Interviewer: A lone glutamate sits at the edge of a largely hydrophobic site on our target, a DJ-1/PfpI domain-containing protein from Eubacteriales.

The target sequence is: MGESDAVRKAILAMNDAGKIVAAVCAAPGVLGKYGLLEGKTACSFPQHEKNLIGATVVREPVVVDGNIVTSRGLGTTMDFGLKLLELLEGKEKSDEIAHKTVYREKN

The starting nanobody is: QVQLVETGGGLVQTGGSLRLSCKASGRDGSIDITGWFRQAPGKERDFVAKILWSYGTATYADSVKGRFTISRDNASNMVYLLMNNLKPEDTAVYYCAAIWAFPLGDGRPVYGLYWGQGTQVTVSS

Predicted structure:
């Protein structure tokens, strides 16, 4: 109930434009309810996995599928943060076959 | 929607300085992390500097450490890159990028990644 229509519209617009859309913990479930996860691999906090409508649910720290990045939140906040920094720092430049594989490093 | 607009590029001689600015605008959400990247002709886009918005913690590529300084102004959503002692190899299009956080009702955000259109920096011998 705190969700604004403007934020929902911004998220849908990002997805329609192919921009990176990223969510952690419960928020991937909101992406699922919005229909953004259909046919994709995704993860979330366990209790919200039922909300990943249309997705293949995986239990990885961070999942990247196309423009969608999801993370579980159970001790994976560092992994999620590092993935976002990686995307910002330029691993986007080879567009994305490399981004279909979940990647994890220590630290 | 969210827009990033770079300014401050131009032509400068070796050893000179420039200050790049990036104005980030959007009514919903806020910046989480932002930074600068550059792409020289025929080369891949390279990381230059980033700043964690809340804490102000900056990180730099080795090639620019000691010469470039990233900073931000929270109130104006401005990000700056002060470039000193410029060299011909710094010639590139410079891009501002940001990870933008859109809060959901329960406080957990959805994030997006946004890029500016770039500003040309040319360093002459």
């Amino acid at each position: 109930m705190g969700e604004s229509d403007a934020v929902r519209k911004a998220i849908l617009a990002m997805n329609d434009a192919g921009k990176i859309v990223a969510a952690v913990c419960a928020a991937p479930g909101v992406l699922g309810k919005y229909g953004l996860l259909e046919g994709k691999t995704a993860c979330s906090f366990p209790q919200h996995e039922k909300n990943l409508i249309g997705a293949t649910v995986v239990r990885e720290p961070v999942v990247v599928d196309g423009n969608i990045v999801t993370s579980r939140g159970l001790g994976t906040t560092m992994d999620f943060g590092l993935k976002l920094l990686e995307l910002l720092e330029g691993k986007e430049k080879s567009d994305e076959i490399a981004h279909k594989t979940v990647y994890r490093e220590k630290n | 929607q969210v827009q990033l607009v770079e300014t401050g590029g131009g032509l400068v001689q070796t050893g000179g300085s420039l200050r790049l600015s990036c104005k980030a605008s959007g009514r919903d959400g806020s910046i989480d992390i932002t930074g600068w990247f550059r792409q020289a002709p025929g080369k891949e886009r390279d990381f230059v500097a980033k700043i964690l918005w809340s804490y102000g913690t900056a990180t730099y590529a080795d090639s620019v450490k000691g010469r470039f300084t990233i900073s931000r102004d929270n109130a104006s959503n401005m990000v700056y890159l002060l470039m000193n002692n410029l060299k011909p190899e710094d010639t590139a299009v410079y891009y501002c990028a940001a990870i933008w956080a859109f809060p959901l009702g329960d406080g957990r955000p959805v994030y997006g990644l946004y890029w500016g259109q770039g500003t040309q920096v040319t360093v002459s011998s």

How do they meet?

Designer: That glutamate, the target's E89, forms a salt bridge with the binder's K50, while CDR3 lies across helices and pairs with a strand. Numbering is sequential along each chain, with no antibody scheme. Every structure and outcome here comes from computation, and nothing is measured.

Interviewer: What does Y111E do to the predicted strength of the complex?

Designer: Weakens it greatly. In CDR3, Y111 makes a backbone hydrogen bond with the target's A22 and packs against A22, F80 and L84. With glutamate, no reliable pose emerges, probably because a charge suits that oily patch poorly.

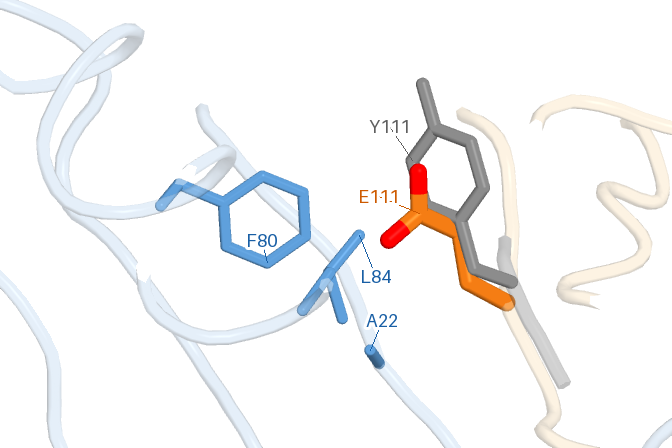
Y111E overlaid on the earlier pose near A22, F80 and L84, with the old side chain gray, the new one orange and target residues blue. Here and below, any dashes link polar atoms that lie close in one sampled model; the description keeps to bonds found in a majority of the models.

Interviewer: True or false: F102T would boost predicted affinity.

Designer: False; it goes down. The ring of F102, also in CDR3, rests on the target's A10 and M14. Small, polar threonine presumably cannot cover them, and the binder's placement becomes uncertain.

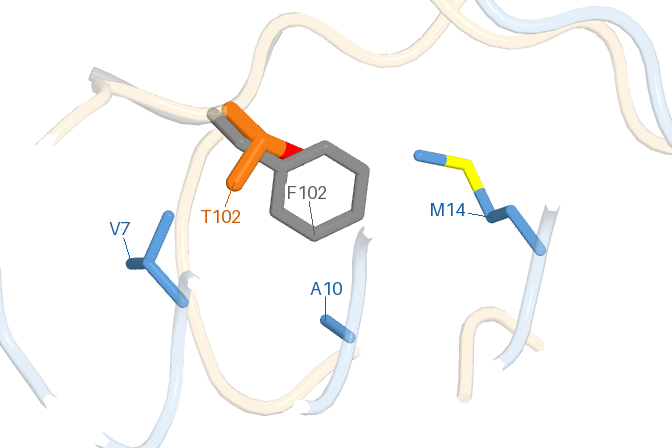
F102T overlaid on the earlier pose, beside the target's V7, A10 and M14.

Interviewer: Is I33W expected to increase affinity?

Designer: No; a large decrease is expected. I33 in CDR1 touches the target's L85. Tryptophan may be too bulky there, though there is no dependable pose to check.

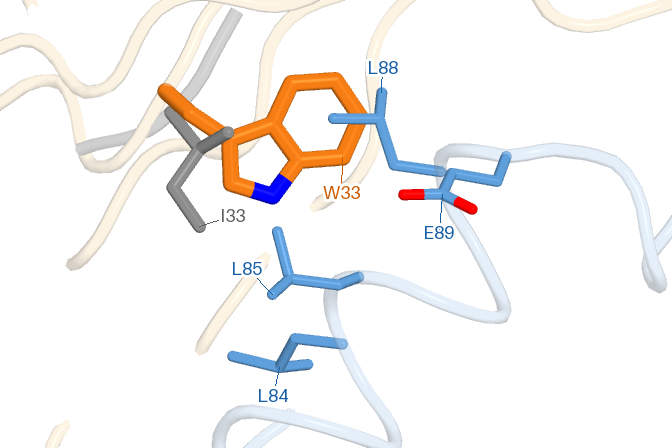
I33W overlaid on the earlier pose, near the target's L85, L88 and E89.

Interviewer: I'm deciding whether to order G112T. Is it predicted to bind better or worse than the baseline, our best design so far?

Designer: Worse. G112 in CDR3 only grazes the target's M14 and I20, but it lies between two residues that hydrogen-bond to the target's strand. Threonine leaves the pose unresolved, so a side chain may obstruct that pairing.

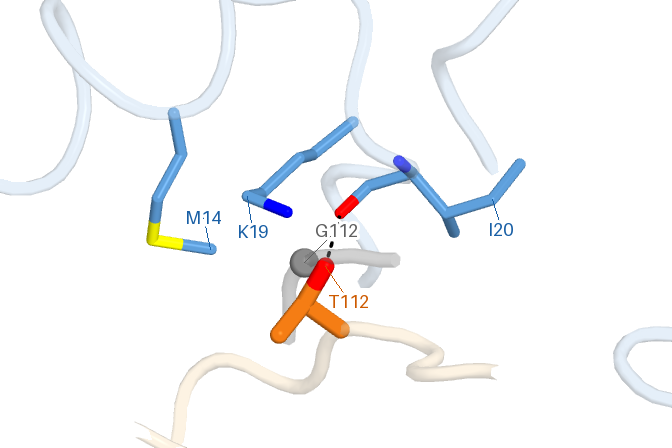
G112T beside the target's M14, K19 and I20.

Interviewer: Could you check whether D28Y gives the target a stronger partner?

Designer: Yes, a much stronger one is predicted, and it becomes the baseline. In CDR1, D28 touches the target's V7, whereas tyrosine packs against A6. An uncharged ring plausibly suits this nonpolar stretch of helix better than a carboxylate. The gain comes even though this model loses the backbone bond between the binder's L113 and the target's I20.

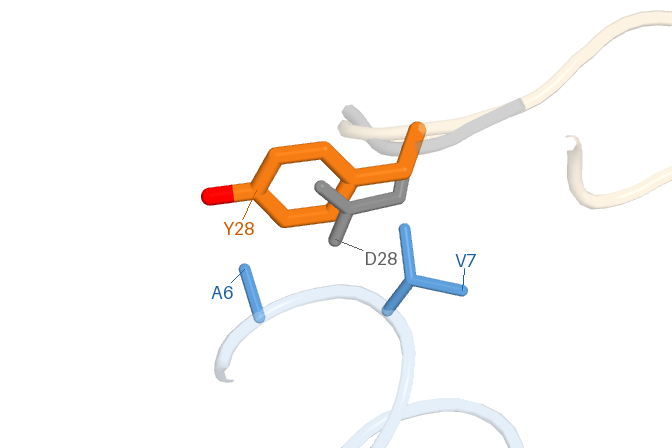
D28Y beside the target's A6 and V7.

Interviewer: Briefly: L104T and predicted binding?

Designer: Impairs it. L104 in CDR3 spans the target's A27 and V30. Threonine reaches only V30, so its shorter, more polar side chain likely leaves the patch underfilled.

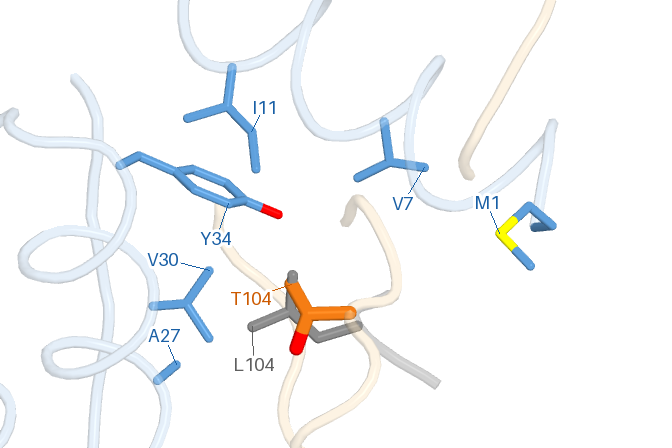
L104T near the target's A27, V30 and Y34.

Interviewer: What does L104F do to the modelled complex?

Designer: Weakens it sharply. Phenylalanine keeps V30 and adds the target's V7 and Y34, but it too gives up A27. Leucine's fit against A27 and V30 seems to matter more than extra reach.

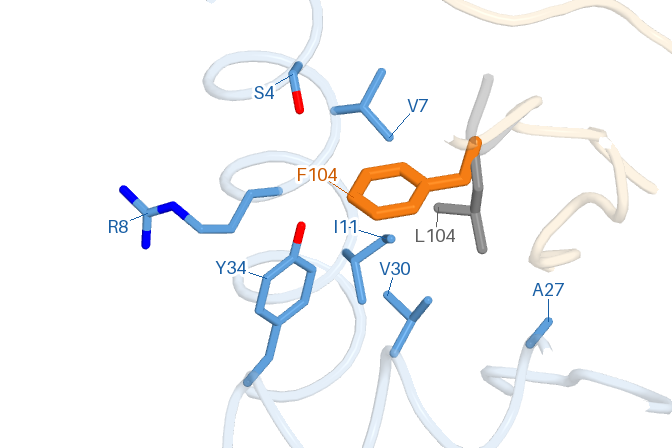
L104F among the target's V7, A27, V30 and Y34.

Interviewer: True or false: Y111R would raise computed affinity.

Designer: False; it falls steeply. Arginine keeps the backbone bond to the target's A22 but loses tyrosine's packing on A22, F80 and L84. The binder's K50 also leaves the target's L85. Backbone pairing alone appears insufficient.

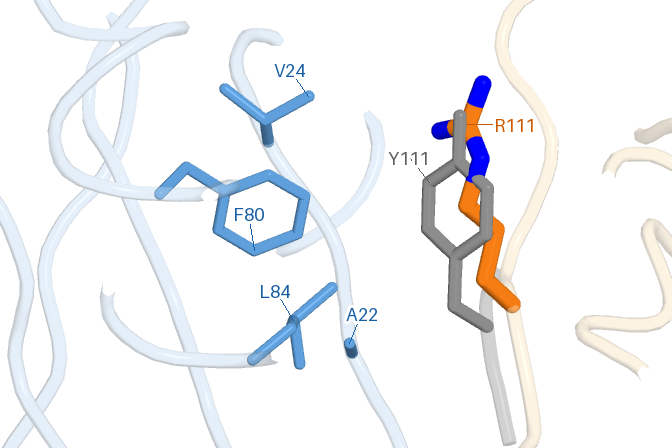
Y111R beside the target's A22, F80 and L84.

Interviewer: Should we expect higher affinity from Y114A?

Designer: Yes, an increase is expected, so it joins D28Y in the baseline. Y114 in CDR3 contacts the target's M14 and K19, and alanine retains only K19. Elsewhere, the binder's V2 gains M14, F102 gains I11, and K50 trades packing on L85 for E89. Removing the ring may let its neighbours settle closer.

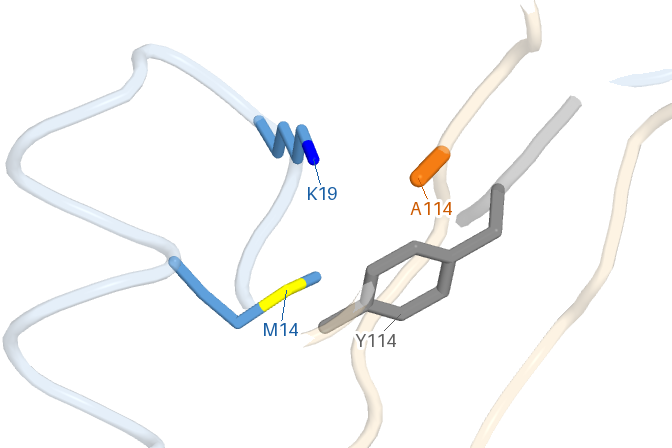
Y114A beside the target's M14 and K19.

Interviewer: Suppose I order L113G. Is the prediction better or worse than the baseline?

Designer: Far worse. In the current baseline, L113 of CDR3 has its backbone bond to the target's I20 and packs on I20 and L88. Glycine keeps only the bond. The pose shifts, K50 stops packing on the target's E89, and L104 loses A27, which suggests that the leucine anchors the loop.

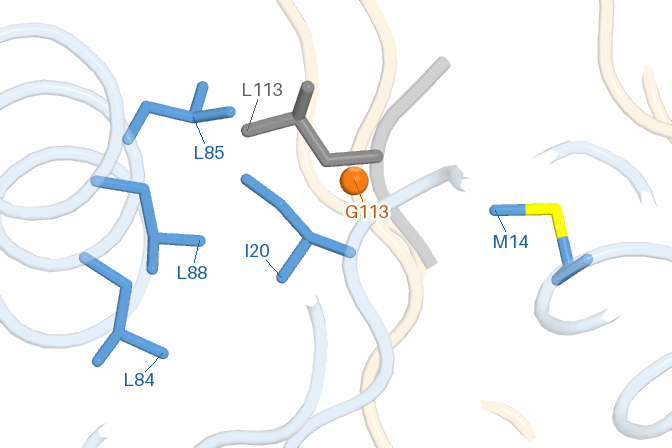
L113G near the target's I20, L84 and L88.

Interviewer: Does Y111R make a stronger partner on this newer baseline?

Designer: No, a far weaker one is predicted again. Here tyrosine bonds to the target's A22 and packs on F80. Arginine holds no stable contact with the target, and the binder moves.

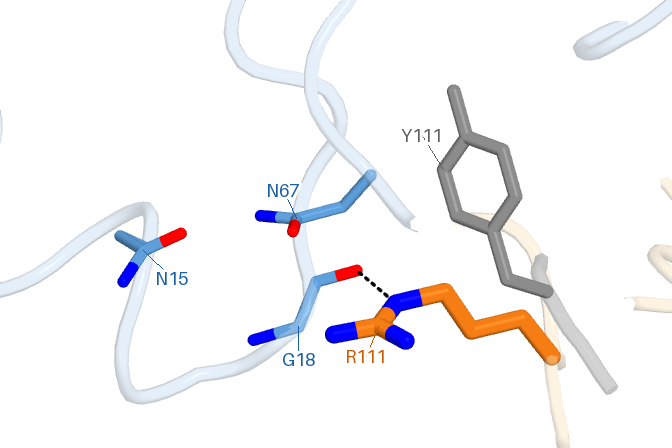
Y111R with the old binder overlaid on the new pose, near the target's N15, G18 and N67.

Interviewer: In short: R108P and computed binding?

Designer: No real effect, so the baseline keeps arginine. R108 in CDR3 merely brushes the target's V24, C25, A27, L74 and T77. Proline packs against V24 and C25 without a net benefit, suggesting that arginine's charge is dispensable.

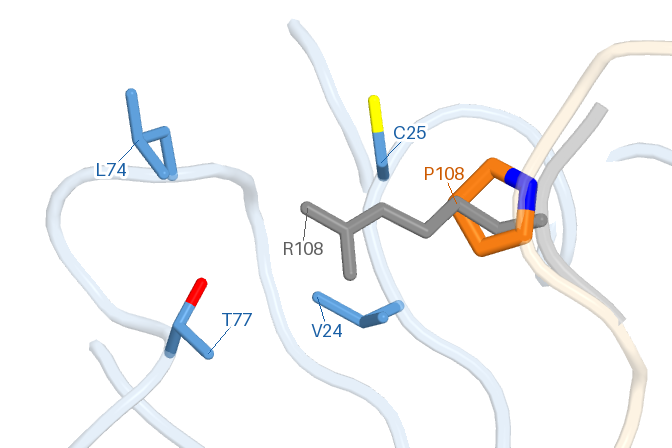
R108P near the target's V24, C25, L74 and T77.

Interviewer: How does G112W change the predicted strength of the complex?

Designer: Weakens it severely. Where glycine skims the target's M14 and I20, tryptophan yields no trustworthy pose. As with threonine, I infer a lack of room.

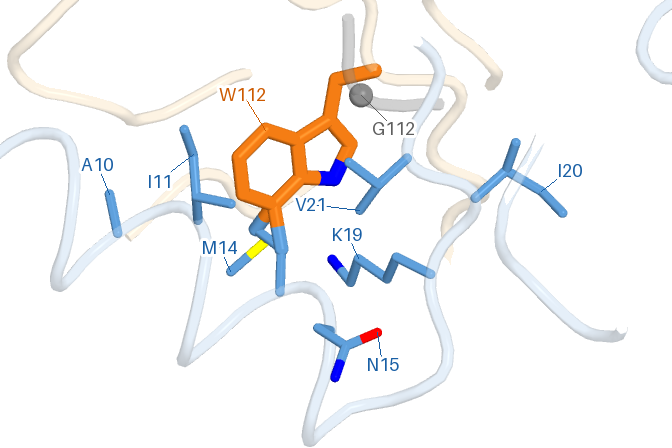
G112W among the target's M14, K19, I20 and V21.

Interviewer: True or false: Y111L would lift modelled affinity.

Designer: False; it drops. Leucine preserves the backbone bond to the target's A22 but misses F80, and K50 loses its packing on E89. The penalty is milder than with charged residues, so hydrophobicity probably helps, but falls short of an aromatic ring that reaches F80.

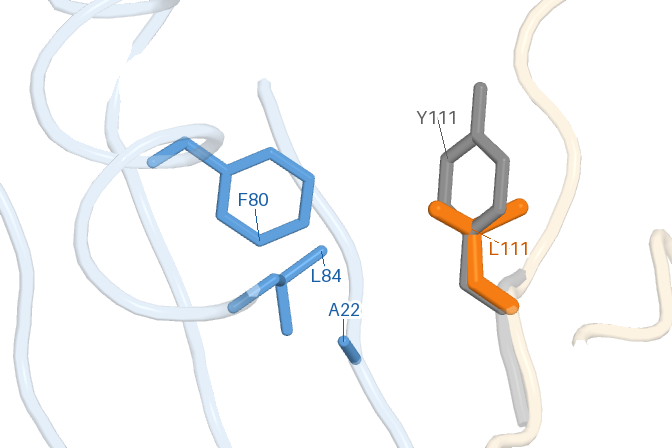
Y111L beside the target's A22, F80 and L84.

Interviewer: Is an increase in affinity expected from L113W?

Designer: No; a large decrease is expected. Tryptophan retains leucine's backbone bond and its packing on the target's I20 and L88, and even adds L84. The contacts don't explain the loss.

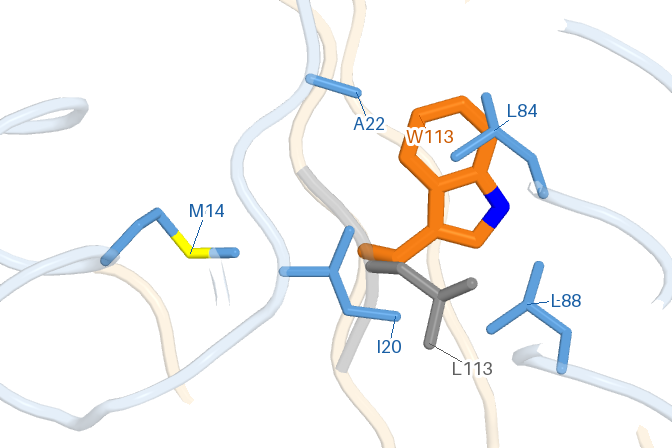
L113W near the target's I20, L84 and L88.

Interviewer: If I order G112D, should I expect better or worse binding than the baseline's?

Designer: Much worse, by prediction. Aspartate puts both bulk and charge where glycine passes the target's M14 and I20, and no convincing pose results. Polar, aromatic and acidic replacements all lose, consistent with a need for glycine's small size or backbone freedom.

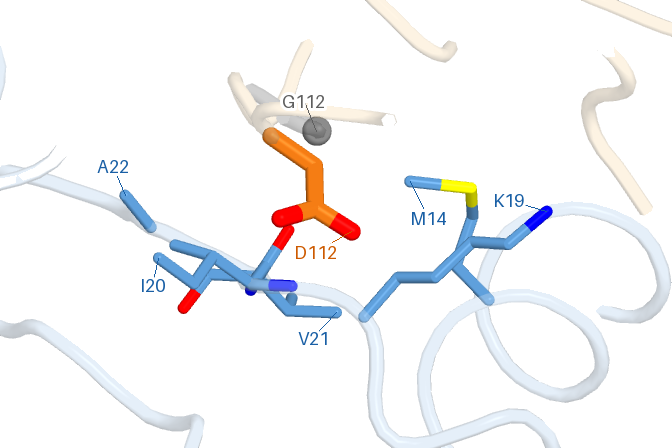
G112D overlaid on the earlier pose, near the target's M14, I20 and A22.

Interviewer: Can you tell me whether F102D offers the target a stronger partner?

Designer: No, a much weaker one is predicted. F102 now covers the target's A10, I11 and M14, and with aspartate the pose is unreliable. Like threonine, it removes a broad nonpolar surface, and burying a charge would likely add to the cost.

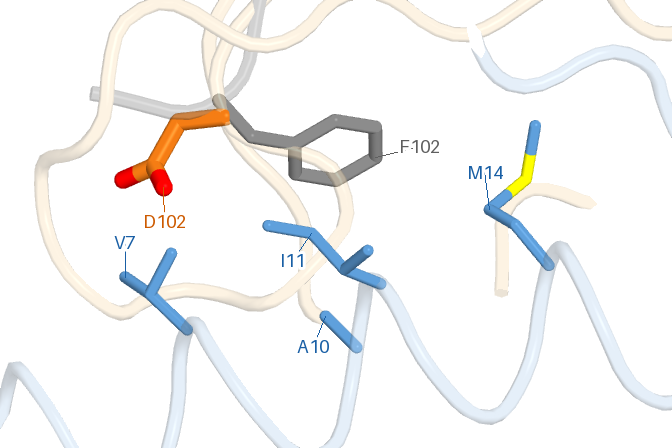
F102D overlaid on the earlier pose, beside the target's A10, I11 and M14.

Interviewer: Briefly: L113Y and predicted binding?

Designer: Impairs it badly. Tyrosine keeps the same backbone bond and the same packing partners, the target's I20 and L88, so the contacts offer no explanation. Given glycine and tryptophan as well, I suspect this spot needs leucine's size and shape.

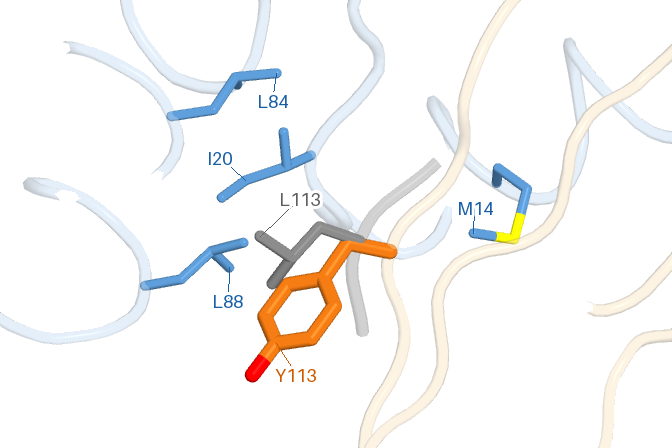
L113Y near the target's I20, L84 and L88.

Interviewer: Which design is best overall?

Designer: D28Y/Y114A, predicted to bind far better than the start, although confidence in its interface is only moderate.

Its sequence is: QVQLVETGGGLVQTGGSLRLSCKASGRYGSIDITGWFRQAPGKERDFVAKILWSYGTATYADSVKGRFTISRDNASNMVYLLMNNLKPEDTAVYYCAAIWAFPLGDGRPVYGLAWGQGTQVTVSS

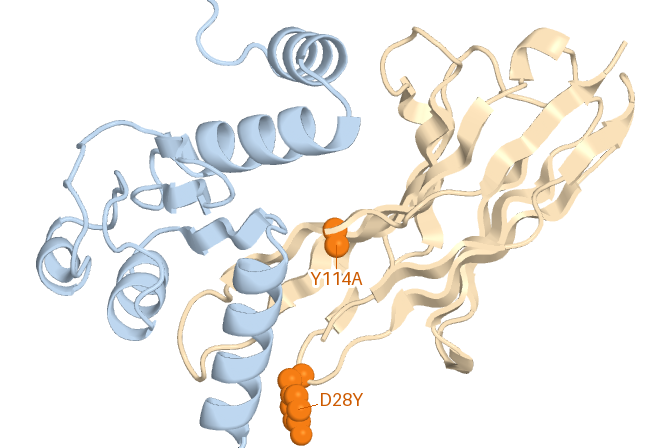
The whole final complex, with the target pale blue, the binder pale orange and the substituted side chains Y28 and A114 as orange spheres.

Interviewer: What does this target want from a binder?

Designer: The predictions favor nonpolar side chains of the right shape around a backbone pairing with the target's I20 and A22. In CDR3, that means aromatic Y111 against F80, glycine at 112, and L113 against I20 and L88. They also favor F102 over A10, I11 and M14, and L104 on A27 and V30. Tyrosine at binder position 28 suits the target's A6 and V7, small alanine does better than tyrosine at 114, and 108 tolerates proline. The K50 salt bridge to the target's E89 is present in the final model, though no substitution tests it.

They disfavor charge at binder positions 102 and 111, shrinking 102, 104 or 113, each side chain tried at 112, and aromatic replacements at 33, 104 and 113, even when a ring touches more of the target.